Interviewer: The target is the uncharacterized protein ycf21 from Cyanophora paradoxa.

Its sequence is: MTNFQLISDNLKEEKIEFEILWIGQSELFYKGIESTLIDKYWQFLLLNDGSLTKQLQLLKNKKIKRKLLEESPINFTTSFISYLTQPIKIPIIQRNIFLYSNEVEPLIYATSWWSENTINSFFLDKEQPIWSNLAQLKIEFYRDLRKILLINSKSLEKQFNKKGPFWSRYYLIWYNNFPITIIFEIFSPIIKV

The starting minibinder is: SLVDEIMEKAKEQKNFSPEATKELLDLLEELKNAKSPEEQLEIIRQLKEKVRSADAPSDSKNLILFFIAEKEQEVRIAMQ

The predicted pose of the binder on its target:
Amino acid sequence: MTNFQLISDNLKEEKIEFEILWIGQSELFYKGIESTLIDKYWQFLLLNDGSLTKQLQLLKNKKIKRKLLEESPINFTTSFISYLTQPIKIPIIQRNIFLYSNEVEPLIYATSWWSENTINSFFLDKEQPIWSNLAQLKIEFYRDLRKILLINSKSLEKQFNKKGPFWSRYYLIWYNNFPITIIFEIFSPIIKV
Amino acid sequence: SLVDEIMEKAKEQKNFSPEATKELLDLLEELKNAKSPEEQLEIIRQLKEKVRSADAPSDSKNLILFFIAEKEQEVRIAMQ
């Protein structure tokens, strides 16, 4: 029995709630206007449009694994999630995952929202990250980074075993001028070390 | 305006108490009438505090905080 299997077995399906502390627009960072709140390490990590999984593997020198926590229809419209998911055609499927190292070290909590009609077209292997699935399809897509956020979450403090606040971001993926998903990612502070 | 949008969103939130809604609308009116960026930022600080302390679901508060943050960035850009 490995540490990987132990952490995988211990990651629980809990409702993750958070409170937004601060929001920045990605465009203002690219223009050099907004940089005083976030150091250059986090700017580089949050604002690039490369593969998060590959970046984490380089930073940690460890293989990054994924655990699917939940994949389900959204059963109610809330004010914030309804606003975020407005570009996505109903009915909407929510996917919650953790990314973690081979050891007991959760790194990212991520939520993605998909139209039910399109999710199966882009998820050939639901056990793989979306980026791996998109690469297998050999399609071109546009990553539309919208916001960088700083959040508080007591539930994530428990899951990450780290005190907040947490850096996060969200972006859209466009294919053939249609938004196919919105992805919200919340980062453990352990990534910087 | 972003302030008018925040007022509209605050009125639409059924999960805030009438007292909390009135406090938010009063501060938003002060923000609309503020003359300096420094005054605007102080009122924004108070708005965030009121929204965060409200007895409401996180998702409802996050929507309001989202638009307040947009206004804050507008003010900070204008100061540069």

All structures and binding effects here are computed predictions, not measurements.

What does the replacement Q46K do in the first trial?

Designer: It ranks about level with the start, which remains the incumbent. Neither glutamine nor lysine at this position in binder helix 3 makes steady contact with the target.

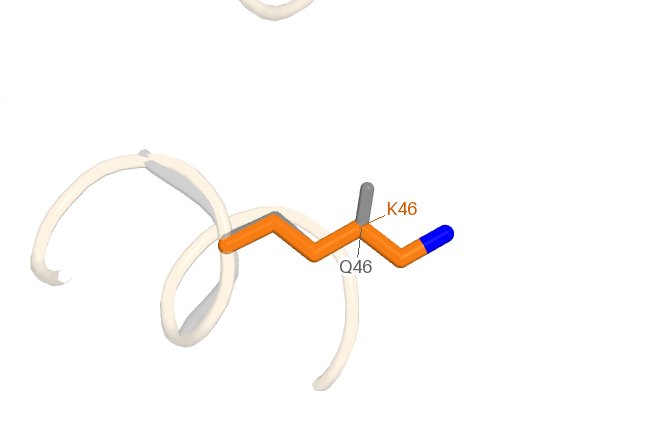
Q46K is overlaid on the new pose, with the old side chain gray and the new one orange; target residues, blue in close-ups, are too distant to appear. The close-ups each come from a single predicted structure, whose polar contacts are dashed; only those that persist from model to model count as bonds in the text.

Interviewer: What about N62I together with I77M?

Designer: The pair ranks far lower and is dropped. Both sit in binder helix 4. Asn62 hydrogen-bonds to the backbone of target Phe18 and Ile20, while Ile77 rests against target Leu28. An isoleucine side chain cannot make those bonds, which may be the problem, but the variant has no reliable placement on the target and neither replacement is tested alone.

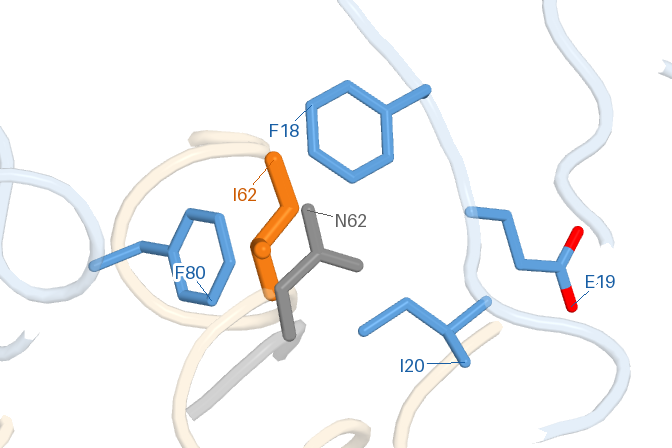
N62I is shown with target Phe18, Glu19, Ile20 and Phe80.

Interviewer: How does F66D fare, in the same helix?

Designer: It is predicted to improve binding and becomes the incumbent. Phe66 lies against target Ile23, Phe80, Tyr83 and Lys147. Aspartate still touches Ile23 and Phe80, and forms a salt bridge with Lys147 and a hydrogen bond to target Tyr170. Those polar partners plausibly compensate for the missing ring.

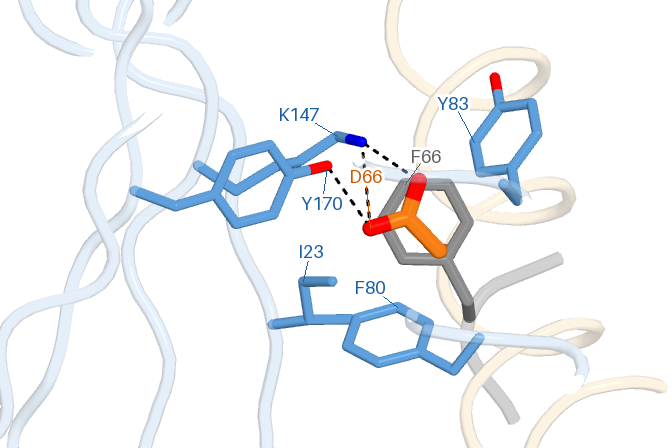
F66D is shown with target Ile23, Phe80, Tyr83, Lys147 and Tyr170.

Interviewer: And A69L, one helical turn along?

Designer: That ranks higher and is carried forward. Ala69 touches target Ile23 and makes a backbone hydrogen bond to target Gln25. Leucine reaches across the target strand, meeting Ile20, Leu21, Trp22 and Ile23. The larger side chain probably buries nonpolar surface that alanine leaves open.

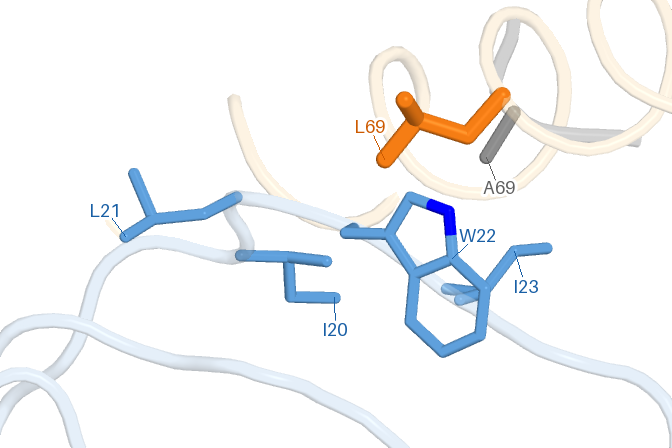
A69L is overlaid on the new pose beside target Ile20, Leu21, Trp22 and Ile23.

Interviewer: What happens with Q73F, farther along helix 4?

Designer: It is predicted to impair binding severely, so the incumbent stays. Gln73 hydrogen-bonds to target Gln25 and Glu34. Phenylalanine leans on target Gln25 and Leu28 but supplies neither bond, and binder Leu69 loses contact with target Ile20. Either loss could contribute in this design.

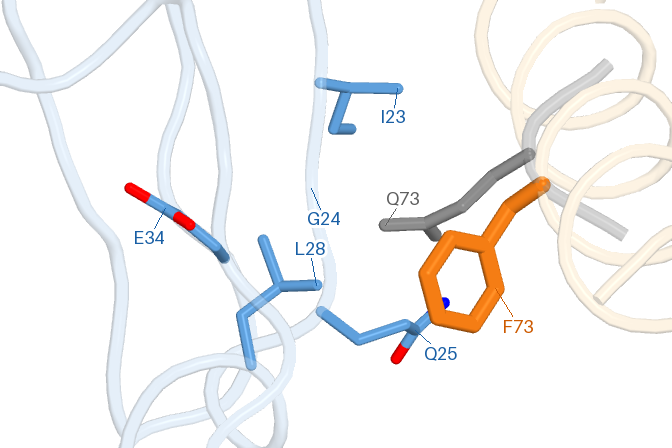
Q73F is shown with target Ile23, Gly24, Gln25, Leu28 and Glu34.

Interviewer: What does F67V do?

Designer: The design ranks far lower, and valine is not kept. Phe67, in helix 4, rests against target Tyr83, whereas the shorter valine has no lasting target contact. Binder Leu69 also loses target Ile20 and Leu21, suggesting a disturbance beyond the replaced residue.

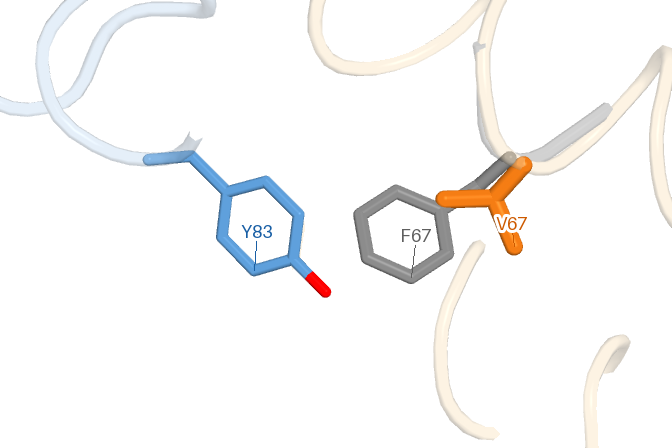
F67V is shown with target Tyr83.

Interviewer: How about D66F combined with I77V?

Designer: Together they rank slightly higher and give a new incumbent. The restored Phe66 trades the salt bridge to target Lys147 for packing against Ile23, Phe80, Tyr83 and Lys147 itself. Ile77 contacts target Ile33, while valine only grazes Leu28, Ile33 and Glu34. Neither replacement can take the credit alone, so this does not establish that phenylalanine beats aspartate.

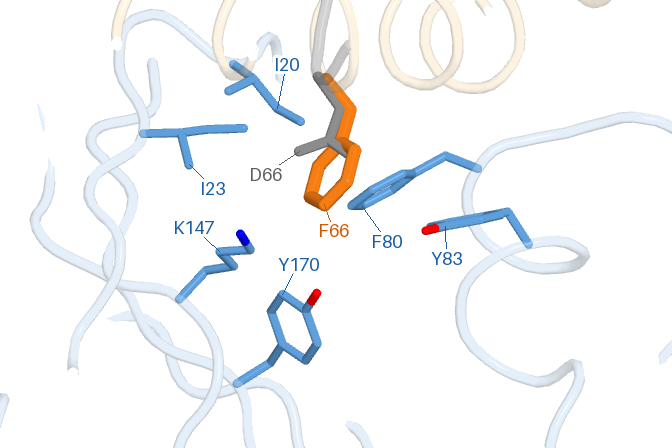
D66F is shown with target Ile20, Ile23, Phe80, Tyr83, Lys147 and Tyr170.

Interviewer: What does Q73F do on this incumbent?

Designer: The ranking hardly moves, and glutamine stays. Hydrogen bonds to target Glu34 and the Gln25 backbone disappear, but the ring now nestles among target Trp22, Gly24, Gln25, Leu28, Phe29 and Ile33. This broader packing may repay the lost bonds in a way the earlier fit does not.

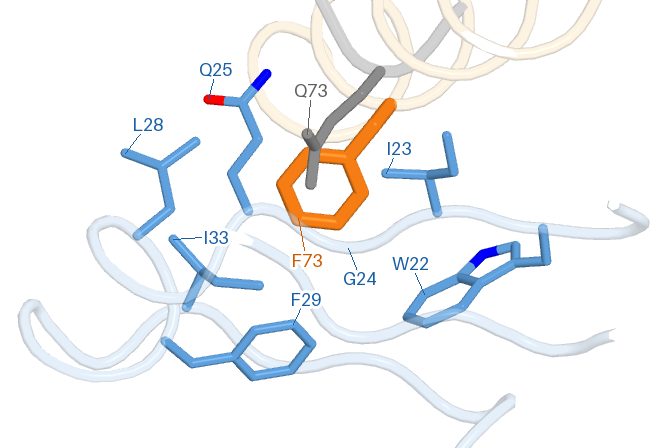
Q73F is shown with target Trp22, Ile23, Gly24, Gln25, Leu28, Phe29 and Ile33.

Interviewer: And D59V, early in helix 4?

Designer: It is predicted to impair binding and is discarded. Asp59 hydrogen-bonds to target Ser79 and the backbone of Phe80 and Ile81, where a loop enters a helix. Valine retains contact with Ser79 and the bond between its own backbone and that of Phe80. Its side chain cannot accept hydrogen bonds, which likely accounts for the decline.

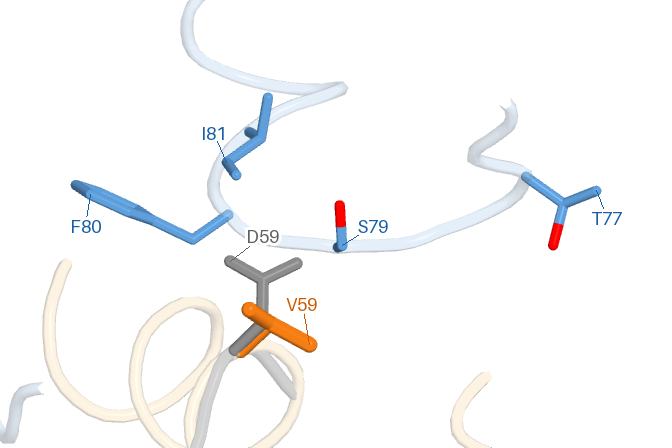
D59V is shown with target Thr77, Ser79, Phe80 and Ile81.

Interviewer: What comes of L63Y?

Designer: Predicted binding is essentially unchanged, so leucine remains. From helix 4, both side chains lie against target Ser79, Phe80 and Tyr83. The patch seems to accommodate the ring without rewarding it.

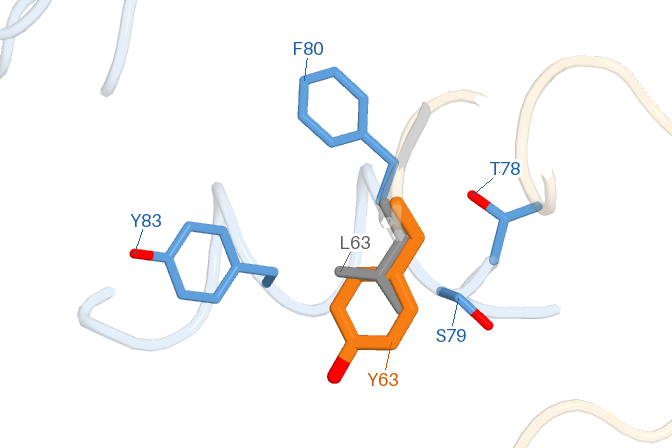
L63Y is shown with target Thr78, Ser79, Phe80 and Tyr83.

Interviewer: What about F66R with R76I, both in helix 4?

Designer: That combination ranks far lower and is set aside. Arg66 still meets target Phe80 and Tyr83, even hydrogen-bonding to the latter, but puts positive charge near target Lys147. Ile76 gives up the salt bridge between Arg76 and target Glu34. Repulsion and the lost bridge are both plausible causes, and this trial cannot separate them.

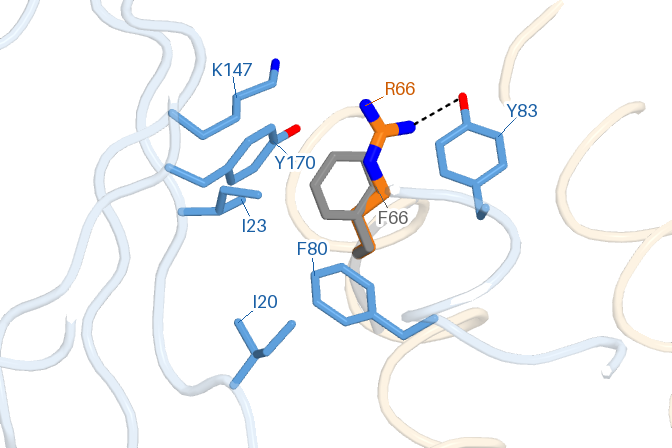
F66R is shown with target Ile20, Ile23, Phe80, Tyr83, Lys147 and Tyr170.

Interviewer: How does F67V fare on the present incumbent?

Designer: It ranks about the same, and Phe67 is retained. Valine only brushes target Tyr83, while binder Glu5 and Lys9 pick up contacts with that residue. Lys9 does so in the earlier F67V trial too, so that alone cannot explain the difference. Perhaps Phe66, which also touches Tyr83, makes the neighbouring ring less necessary.

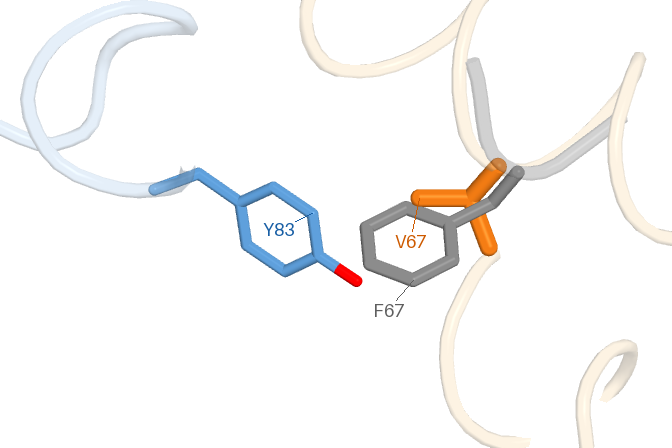
F67V is shown beside target Tyr83.

Interviewer: What does D59E do?

Designer: It makes little difference to the ranking, leaving the incumbent in place. Glutamate still hydrogen-bonds to the backbone of target Phe80 and Ile81, and bonds to Thr78 instead of Ser79. Taken with the valine result, this suggests that the carboxylate matters more than the exact side-chain length.

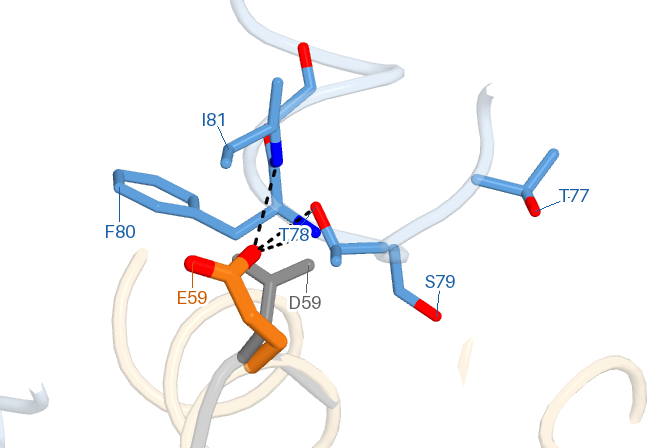
D59E is shown with target Thr77, Thr78, Ser79, Phe80 and Ile81.

Interviewer: And R52Y, in helix 3?

Designer: It is predicted to improve binding and is kept. Arg52 forms a salt bridge with target Glu19 and hydrogen-bonds to the backbone of Ile20 and Leu21. Tyrosine preserves the bond to Ile20 and the packing against Leu21, while binder Lys61 takes over the bridge to Glu19. Binder Arg76 also gains contact with target Trp22 and a bond to the Ile23 backbone. The benefit may come from this wider rearrangement.

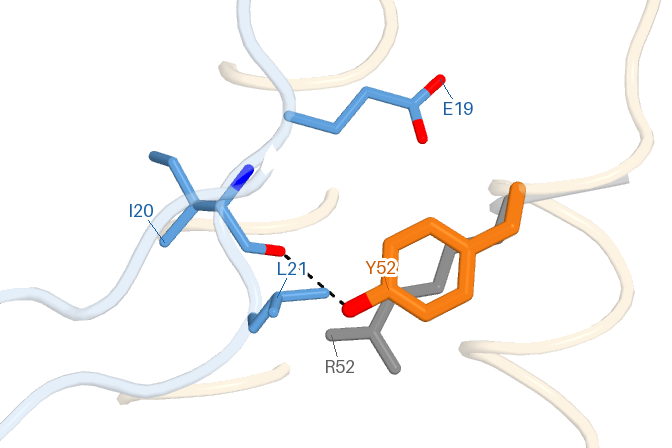
R52Y is shown with target Glu19, Ile20 and Leu21.

Interviewer: Which design is best overall?

Designer: The one carrying R52Y, A69L and I77V, with position 66 back at phenylalanine. It ranks far higher than the start, and its interface is predicted with confidence.

Its sequence is: SLVDEIMEKAKEQKNFSPEATKELLDLLEELKNAKSPEEQLEIIRQLKEKVYSADAPSDSKNLILFFILEKEQEVRVAMQ

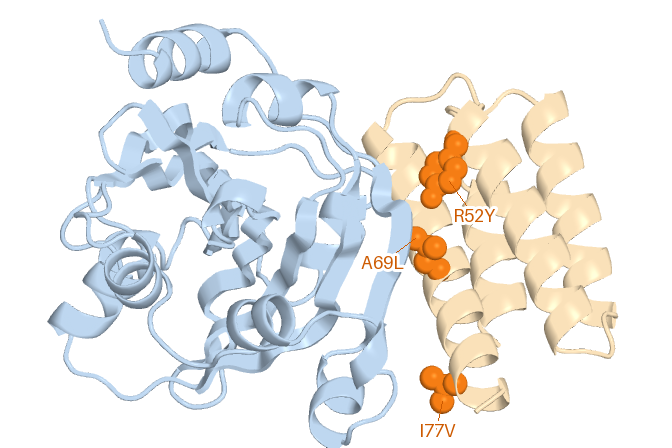
The final complex shows the target in pale blue and the binder in pale orange, with side chains that differ from the start as orange spheres.

Interviewer: What does this target want from a binder?

Designer: The predictions favor an interface carried mainly by helix 4, with a nonpolar centre flanked by hydrogen bonds. Leucine is preferred to alanine at 69, over the target strand from Ile20 to Ile23, and tyrosine to arginine at 52, reaching that strand from helix 3. Leucine or tyrosine at 63 suits target Phe80 and Tyr83, and 66 accepts either phenylalanine or aspartate beside target Lys147.

Around that centre, they favor a carboxylate at 59 and disfavor valine there. On the less certain evidence of paired replacements, they also favor keeping Asn62 for the target backbone and Arg76 for target Glu34, and avoiding positive charge at 66. Phe67 and Gln73 are the safer choices at their positions, since F67V and Q73F are each neutral in one background and very costly in another.